# A nanobody against a lactose/cellobiose transporter subunit

The starting design is a nanobody that rests all three binding loops, CDR1, CDR2 and CDR3, against helices of its target, PTS lactose/cellobiose transporter subunit IIA from Lentilactobacillus.

Target: MKDAELNQISMTMLSQAGKAKKNIQEALVVMEQSEADADRVAEYLGNAHEALVEAHKAQNRAIKHSDTLTYSLLFTHAQDTLMNTEEGLFLVQHFIKIINNKLK

Starting nanobody: QVQLQESGGGLVQAGGSLRLSCAASGSTYYIYSMGWYRQAPGKQRELVAAIKNGVKKKYANSVKGRFTISRDNAANTVYLQMNSLKPEDTAVYYCNVQEYIPGEGAYDYWGQGTQVTVSS

Structure prediction before any mutation:
């Protein structure tokens, strides 16, 4: 895999992870309101999932085409960012379920 | 592992209606998308309708205005109301569910398919 292609993949992963983080934040801001709009929360969380799906597709292109993938600090950073964003979304999804099932 | 229970297909006259349902059970993670694809003989499988994240609906242009997708989030069940059916709607309809799997992204599950036949 060419270095330029791996850099492009890495930048796509970072961009999509950033989009997901922004949407997670927007969902949380809506939930902080006294009469939170559940449809808006679901839309923001959905946008975060869509962005992470695209990030994983990009990562899979690197993994699929890398018979001998060389070290890239940028790609490593992109993988770390993707995984941390995914963990944040995973926790938010579960806390919403807990709140809906036990605190209401 | 997600398991899908499909129902509602059959034979109907042109202009008639059918309602498909698909219940998903056994999910460990977030159900990202639920919907239907269809495949007519000699054709490729195509999207009919889907709901992403429980709220975002998408329809194929050929079914807009005639088909309505809906979801019961508590039951993880998706419904496709098919009105004003035409012979060209004849196909096997497949339930498709996408689960978001941490570390992997979206993962597809497919139903066994249900035949819809629209006679003229």
């Amino acid at each position: 895999m060419k270095d330029a292609e791996l850099n492009q993949i890495s930048m796509t992963m970072l961009s999509q992870a950033g989009k997901a983080k922004k949407n997670i934040q927007e969902a949380l801001v809506v939930m902080e309101q006294s009469e939170a709009d559940a449809d808006r929360v679901a839309e923001y969380l959905g946008n975060a999932h869509e962005a992470l799906v695209e990030a994983h597709k990009a990562q899979n292109r690197a993994i699929k085409h890398s018979d001998t993938l060389t070290y890239s600090l940028l790609f490593t950073h992109a993988q770390d960012t993707l995984m941390n964003t995914e963990e944040g979304l995973f926790l938010v999804q579960h806390f919403i379920k807990i709140i809906n099932n036990k605190l209401k | 592992q997600v398991q899908l229970q499909e129902s509602g297909g059959g034979l109907v006259q042109a202009g008639g209606s059918l309602r498909l349902s698909c219940a998903a059970s056994g999910s460990t993670y977030y159900i990202y998308s639920m919907g239907w694809y269809r495949q007519a003989p000699g054709k490729q499988r195509e999207l009919v309708a889907a709901i992403k994240n429980g709220v975002k609906k998408k329809y194929a242009n050929s079914v807009k205005g005639r088909f309505t997708i809906s979801r019961d989030n508590a039951a993880n069940t998706v419904y496709l109301q098919m009105n004003s059916l035409k012979p060209e709607d004849t196909a096997v309809y497949y339930c498709n569910v996408q689960e978001y799997i941490p570390g992997e992204g979206a993962y597809d599950y497919w139903g066994q398919g249900t035949q819809v036949t629209v006679s003229s």

Numbering runs sequentially along each chain. Tyrosines 29, 30 and 32 in CDR1 cover the target's Phe90, His49 and Val53, while CDR2 lies along target residues Ala42 to Glu50. In CDR3, Tyr100 lies against the target's His49, Leu52 and Val53 and hydrogen-bonds to its His56 and Glu86. All structures and binding changes here are computed, not measured.

## Tyr30 to Thr, Lys52 to Asn, Gly105 to Thr

Tyr30 rests on the target's His49 and Gln93, while Lys52 and Gly105 only graze the target. Is binding impaired by these mutations?

Yes, it is predicted to be impaired. No reliable pose emerges, perhaps because threonine is too short to replace the ring at 30.

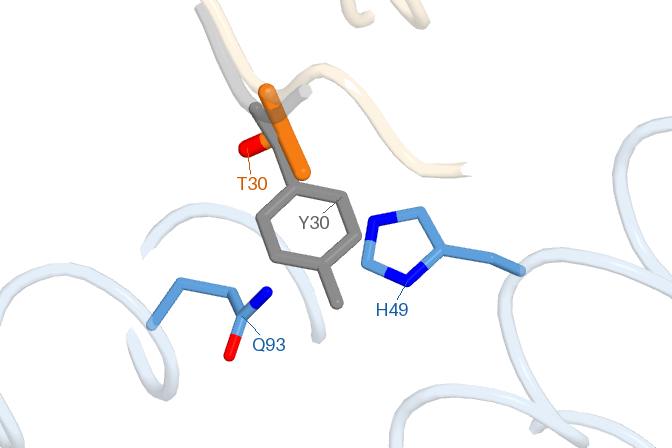
Tyr30 to Thr beside target His49 and Gln93, with the old side chain gray, the new one orange and target residues blue. In every panel, a dashed line is a polar contact in that particular model; only those that persist from model to model count as bonds in the text.

## Tyr29 to Phe, Tyr30 to Ala, Tyr100 to Phe, Pro102 to Met

All three tyrosines lie against the target, and Pro102 brushes its Glu86 and Phe90. Does this mutant bind better or worse than the running best?

Worse, the model predicts, and it cannot place the mutant confidently. Losing the ring at 30 or the hydroxyl at 100 could explain this.

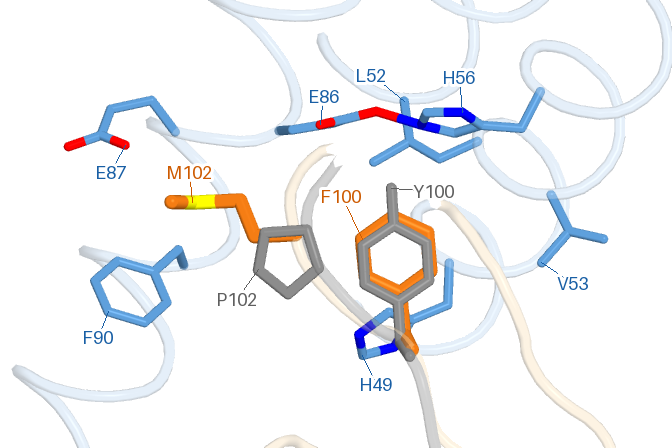
Tyr100 to Phe and Pro102 to Met near target His56, Glu86 and Phe90.

## Val55 to Phe, Lys56 to His, Tyr100 to Phe, Gly105 to Leu

Val55 touches the target's Ala42, and Lys56 hydrogen-bonds to its Asn47 and forms a salt bridge with its Glu50. Does changing them, along with Tyr100 and Gly105, impair binding?

Yes, predicted binding is impaired, and the pose is uncertain. Phenylalanine cannot make Tyr100's side-chain hydrogen bonds, and mostly neutral histidine probably forfeits the salt bridge.

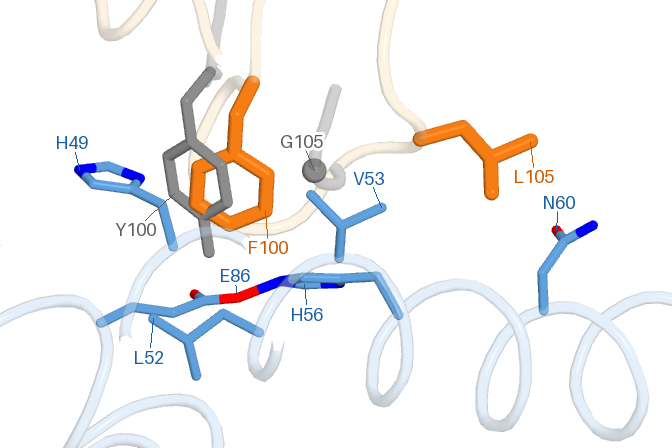
Tyr100 to Phe and Gly105 to Leu near target His56, Asn60 and Glu86.

## Tyr30 to Trp, Val55 to Leu, Pro102 to Asn

Tyr30 meets the target's His49 and Gln93, Val55 meets its Ala42, and Pro102 sits at the fringe. Would these mutations be a gain or a loss?

A predicted gain, and this mutant becomes the running best. Trp30 keeps both partners and adds a hydrogen bond to target His49. Leu55 extends to the target's Glu43, while Asn102 leans on its Glu86 and hydrogen-bonds to its Glu87. Greater reach and new hydrogen bonds probably help, though the credit cannot be divided.

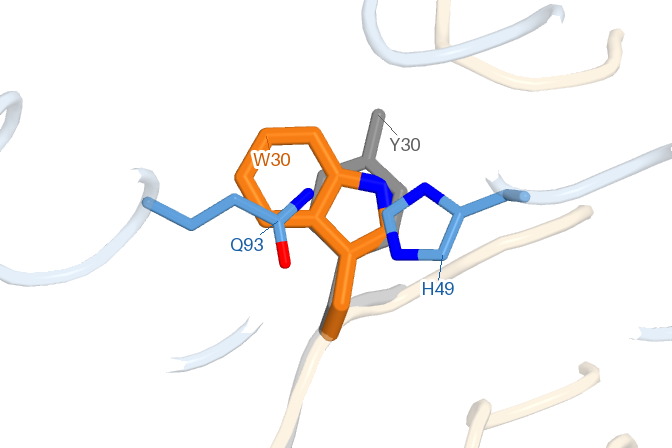
Tyr30 to Trp beside target His49 and Gln93.

## Trp30 to Ser, Lys56 to Phe, Gly103 to His

Trp30 hydrogen-bonds to target His49, Lys56 pairs with target Glu50, and Gly103's backbone bonds to target Glu86. Would this mutant bind less well than the running best?

Yes, far less well by prediction, with no dependable pose. Removing a large ring and a charge pair together is the likely cost.

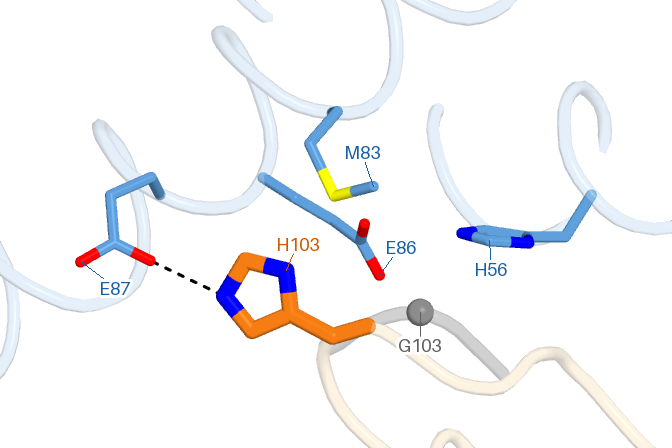
Gly103 to His near target Met83, Glu86 and Glu87.

## Tyr29 to His, Asn53 to Tyr, Lys56 to Ser, Tyr100 to Phe

Tyr29 touches the target's Phe90, and the other three all hydrogen-bond to the target, Asn53 to the backbone of its Gly46. Is binding impaired here?

Yes, severely in the model, which finds no convincing placement. Polar contacts in two loops are probably lost together.

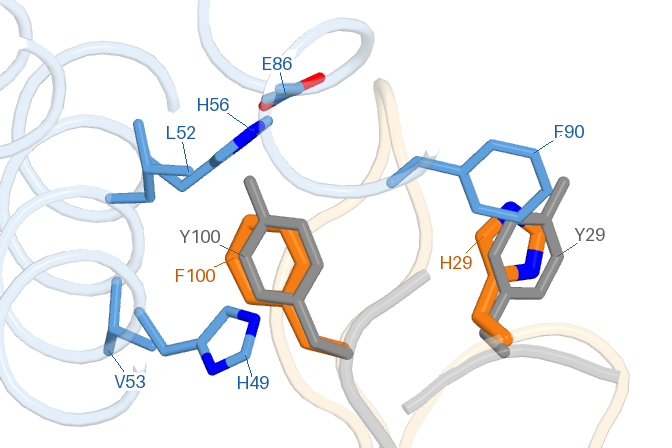
Tyr100 to Phe and Tyr29 to His near target His56, Glu86 and Phe90.

## Thr28 to Leu, Tyr32 to Arg, Leu55 to Arg, Gly105 to Arg

Tyr32 covers the target's His49, Glu50 and Val53, and Leu55 its Ala42 and Glu43. Thr28 and Gly105 are peripheral. Do these mutations leave binding better or worse?

Much worse, as computed, and the pose is unresolved. Although the surface is acidic, arginine may sit poorly over target Val53 or crowd the space at binder position 105.

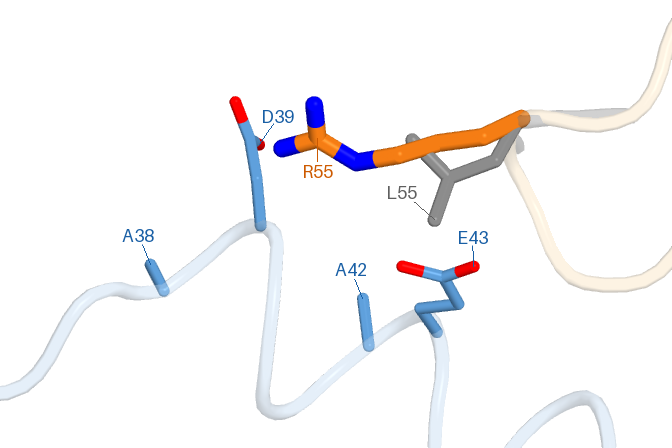
Leu55 to Arg, laid onto the earlier design's pose, near target Asp39, Ala42 and Glu43.

## Trp30 to Ser, Tyr32 to Trp, Asn102 to Ile

Trp30 and Tyr32 share the target's His49, and Asn102 hydrogen-bonds to its Glu87. Does this combination impair binding?

Yes, binding is expected to weaken, and no trustworthy pose appears. A larger ring at 32 apparently cannot offset the loss of the ring at 30 and the polar group at 102.

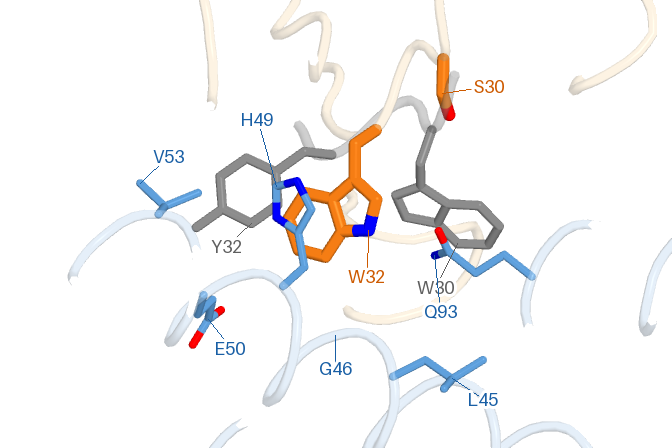
Tyr32 to Trp and Trp30 to Ser near target His49, Val53 and Gln93.

## Tyr32 to His, Leu55 to Arg, Asn102 to Arg, Glu104 to Ile

Tyr32 spans the target's His49, Glu50 and Val53, Leu55 and Asn102 each meet target glutamates, and Glu104 skims target His56. Is this a gain or a loss?

A large predicted gain, giving a new running best. Arg102 forms a salt bridge with the target's Glu87 and lies against its Glu86 and Phe90. Arg55 hydrogen-bonds to the target's Asn47 and Glu43 backbone, so arginine here need not be harmful. His32 releases target His49, which Tyr29 now hydrogen-bonds to while also reaching target Gln93. Ile104 stays marginal, and Tyr100 loses its packing against target His56. Adding positive charge and removing a negative one plausibly suits this acidic surface.

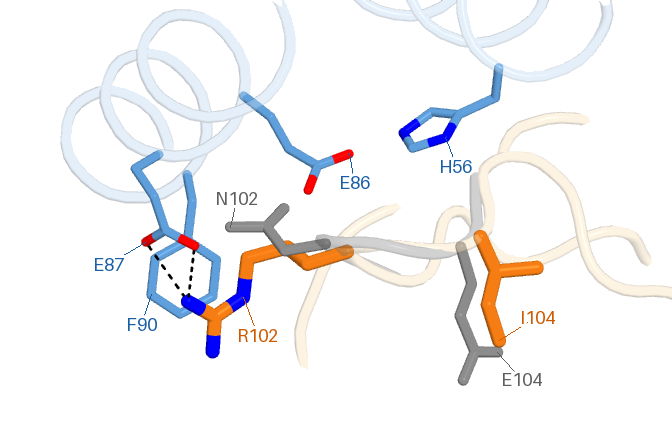
Asn102 to Arg and Glu104 to Ile near target His56, Glu86, Glu87 and Phe90.

## Tyr29 to Val, Trp30 to Phe, Tyr100 to Asp, Ala106 to Trp

The three aromatic residues surround the target's His49, and Ala106 touches its Val53. Would this mutant bind less well?

Yes, predicted binding falls sharply, and the placement is doubtful. Aspartate at 100 gives up a ring and may repel target Glu86.

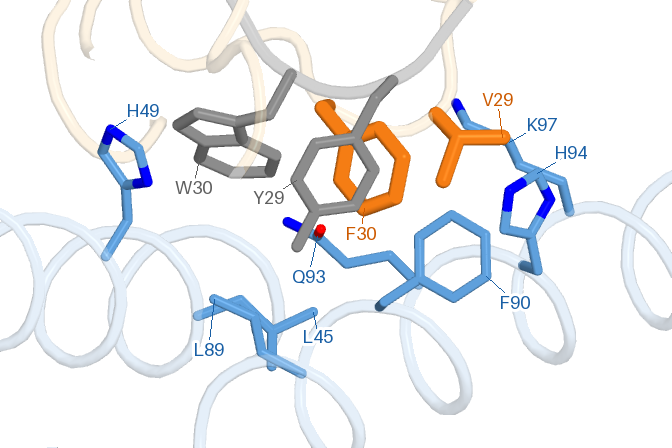
Trp30 to Phe and Tyr29 to Val near target His49, Phe90 and Gln93.

## Thr28 to Asn, His32 to Leu, Arg55 to Leu, Gly103 to Arg

Thr28 is marginal, His32 touches the target's Glu50 and Val53, and Arg55 and Gly103 both hydrogen-bond to the target. Is binding impaired by replacing them?

Not at all; it is predicted to be enhanced, and this mutant takes over as the running best. Leu32 meets the target's His49 and Val53, and Leu55 covers its Asp39, Ala42 and Glu43. Arg103 keeps the backbone bond to target Glu86, and Asn28 remains peripheral. Asn53 switches its hydrogen bond to target Glu50, while Lys56 loses its salt bridge. Better nonpolar packing may outweigh the lost polar contacts.

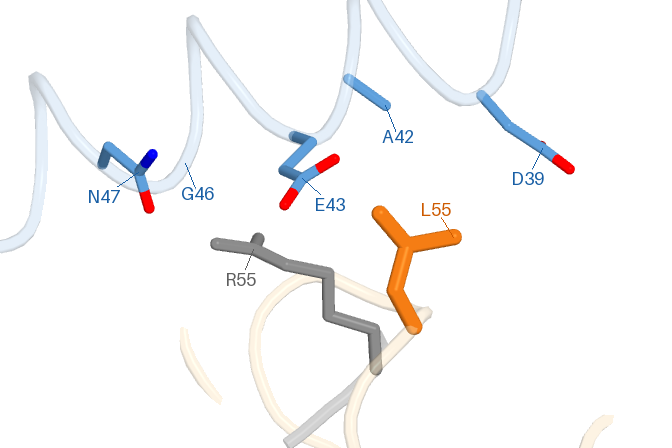
Arg55 to Leu beside target Asp39, Ala42 and Glu43.

## Tyr29 to Ala, Leu32 to Ala, Asn53 to Tyr, Tyr100 to Ile

Tyr29, Leu32 and Tyr100 all touch the target's His49, and Asn53 bonds to its Glu50. Is this mutant better or worse than the running best?

Far worse in the prediction, with no settled pose. The smaller side chains probably leave target His49 poorly covered.

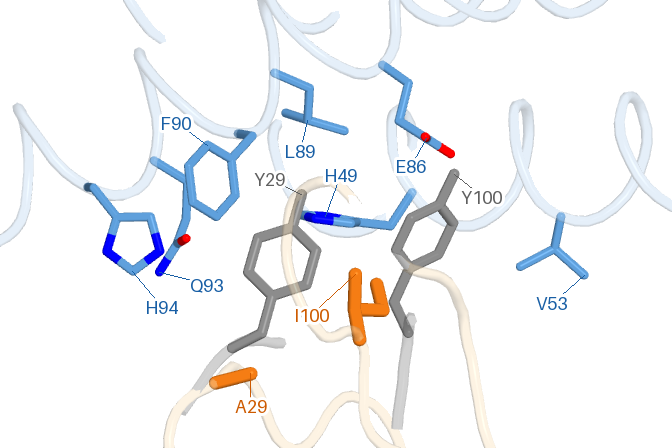
Tyr100 to Ile and Tyr29 to Ala, laid onto the earlier design's pose, near target His49, Glu86 and Phe90.

## Tyr29 to Arg, Leu32 to His, Leu55 to Ile, Arg103 to Tyr

Tyr29 touches the target's His49, Phe90 and Gln93, both leucines lie against the target, and Arg103's backbone bonds to its Glu86. Do these mutations impair binding?

Yes, modelled binding is badly impaired. Arg29 finds no stable partner, His32 trades target His49 for Glu50, and Ile55 retains only target Glu43. Tyr103 touches the target's Met83 and Glu86 and hydrogen-bonds to its Glu87, which apparently cannot compensate.

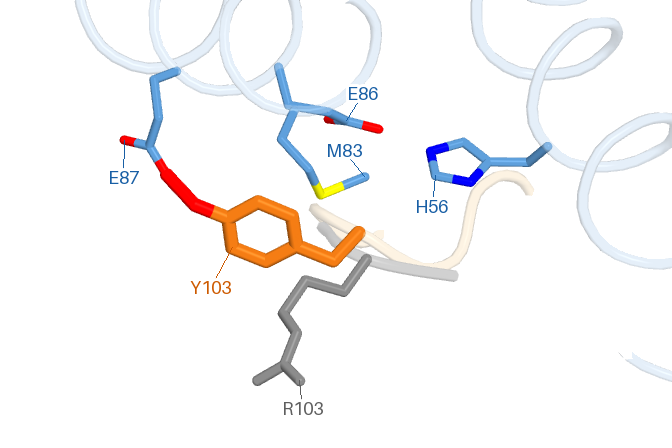
Arg103 to Tyr near target Met83, Glu86 and Glu87.

## Trp30 to Leu, Tyr100 to Ile, Arg102 to Tyr, Ile104 to Leu

Trp30 now stretches from the target's Ala42 to its Gln93, Tyr100 and Arg102 engage its Glu86, and Ile104 is marginal. Would this be a gain or a loss?

A heavy predicted loss, without a credible pose. Two central rings and a salt bridge disappear, and any of these losses could matter.

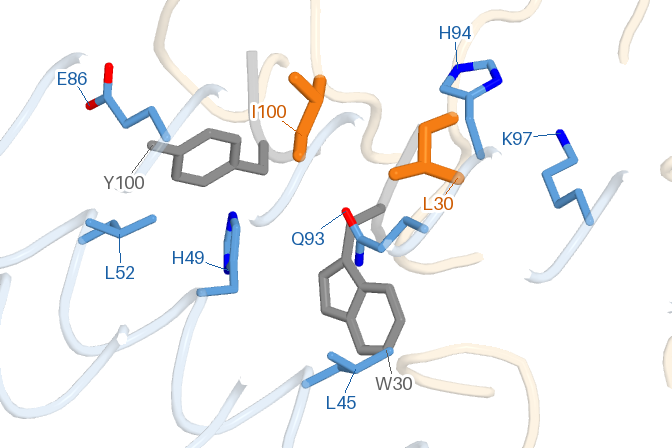
Tyr100 to Ile and Trp30 to Leu near target Leu45, His49 and Glu86.

## Trp30 to Phe, Leu32 to Val, Tyr100 to Trp, Arg103 to Lys

The first three contact the target's His49, and Arg103 bonds to its Glu86. Would a mutant with chemically similar replacements bind less well?

Yes, much less well as modelled, and its position is uncertain. Aromatic character alone may not suffice, since ring size and Tyr100's hydroxyl could both matter.

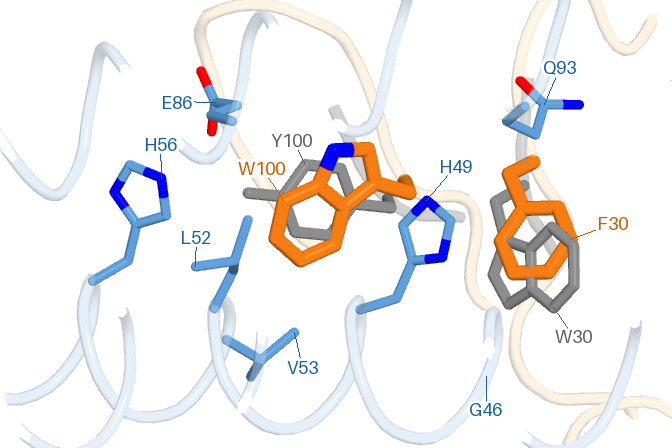
Trp30 to Phe and Tyr100 to Trp, laid onto the earlier design's pose, near target His49, His56 and Glu86.

## Trp30 to Ile, Tyr100 to Asn, Ala106 to Asp

Trp30 and Tyr100 flank the target's His49, and Ala106 meets its Val53. Is binding impaired by these mutations?

Yes, greatly, according to the model, which settles on no pose. Both rings are gone, and aspartate probably suits the nonpolar target Val53 poorly.

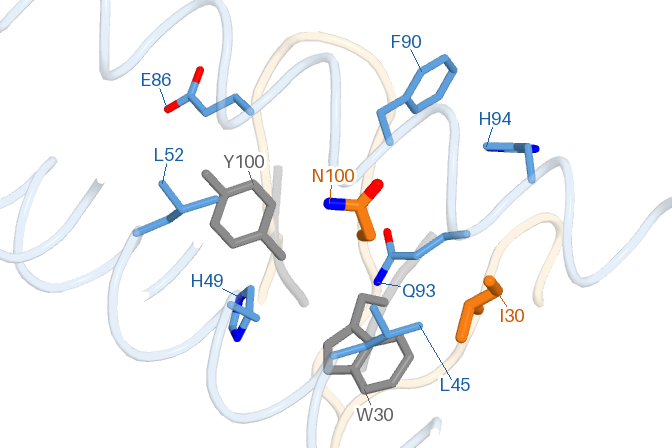
Tyr100 to Asn and Trp30 to Ile near target His49, Leu52 and Glu86.

## Tyr29 to Phe, Trp30 to Tyr, Ile104 to Lys

Tyr29 hydrogen-bonds to the target's His49, Trp30 spreads broadly beside it, and Ile104 grazes target His56. Is binding better or worse afterward?

Worse, by prediction. Phe29 holds no lasting contact, Tyr30 keeps only target His49, and Lys104 stays marginal, although Arg103 gains target Met83. The hydroxyl at 29 may hold that ring in place, while tryptophan seems to supply breadth.

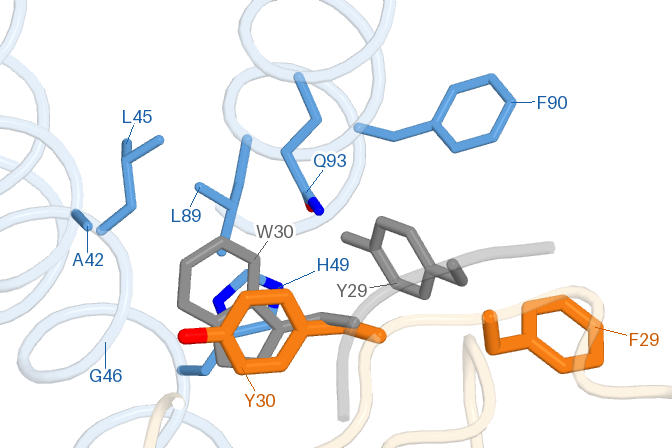
Trp30 to Tyr and Tyr29 to Phe near target Leu45, His49 and Gln93.

## Arg102 to Gly, Arg103 to Phe, Ile104 to Thr

Arg102 pairs with the target's Glu87, Arg103 bonds to its Glu86, and Ile104 contributes little contact. Does this combination impair binding?

Yes, computed binding drops steeply, and no pose is secure. Removing both positive charges beside the target's glutamates is a likely cause.

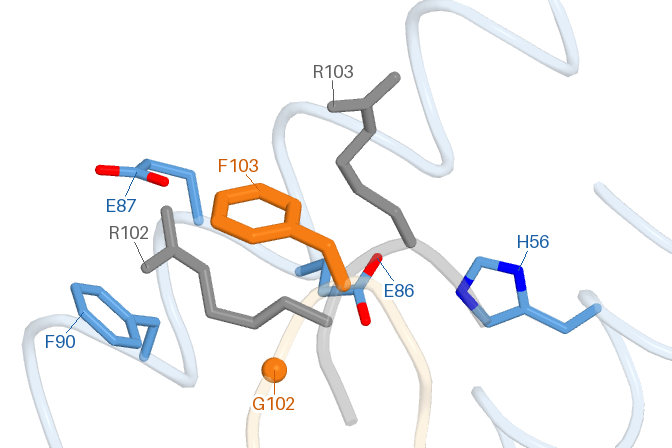
Arg103 to Phe and Arg102 to Gly near target Glu86, Glu87 and Phe90.

## What the target wants from a binder

The best design overall carries Thr28 to Asn, Tyr30 to Trp, Tyr32 to Leu, Val55 to Leu, Pro102 to Arg, Gly103 to Arg and Glu104 to Ile. It has a confidently modelled interface and is predicted to bind far better than the start.

Final nanobody: QVQLQESGGGLVQAGGSLRLSCAASGSNYWILSMGWYRQAPGKQRELVAAIKNGLKKKYANSVKGRFTISRDNAANTVYLQMNSLKPEDTAVYYCNVQEYIRRIGAYDYWGQGTQVTVSS

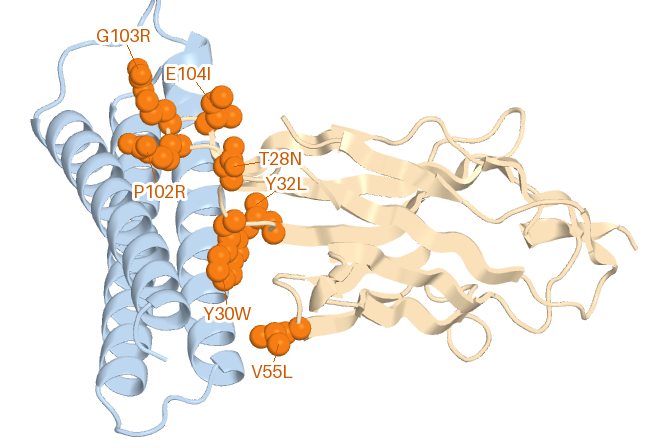
The final complex, with the target pale blue, the binder pale orange and side chains that differ from the start as orange spheres.

The predictions favor surrounding the target's His49 with Tyr29, Trp30, Leu32 and Tyr100. The tyrosines offer both rings and hydrogen bonds, with Tyr100 reaching the target's His56 and Glu86, while tryptophan offers a broad face. They also favor arginine at binder position 102, opposite target Glu87, with a second arginine at 103. Around the edge, they favor Leu55 over target Ala42, polar Asn53 beside target Glu50, and small Ala106 against target Val53.

They disfavor replacing Tyr29 or Tyr100, shrinking Trp30, removing the CDR3 arginines, or adding aspartate at 100 or 106. Because every mutant changes several residues at once, these preferences are inferred from combinations.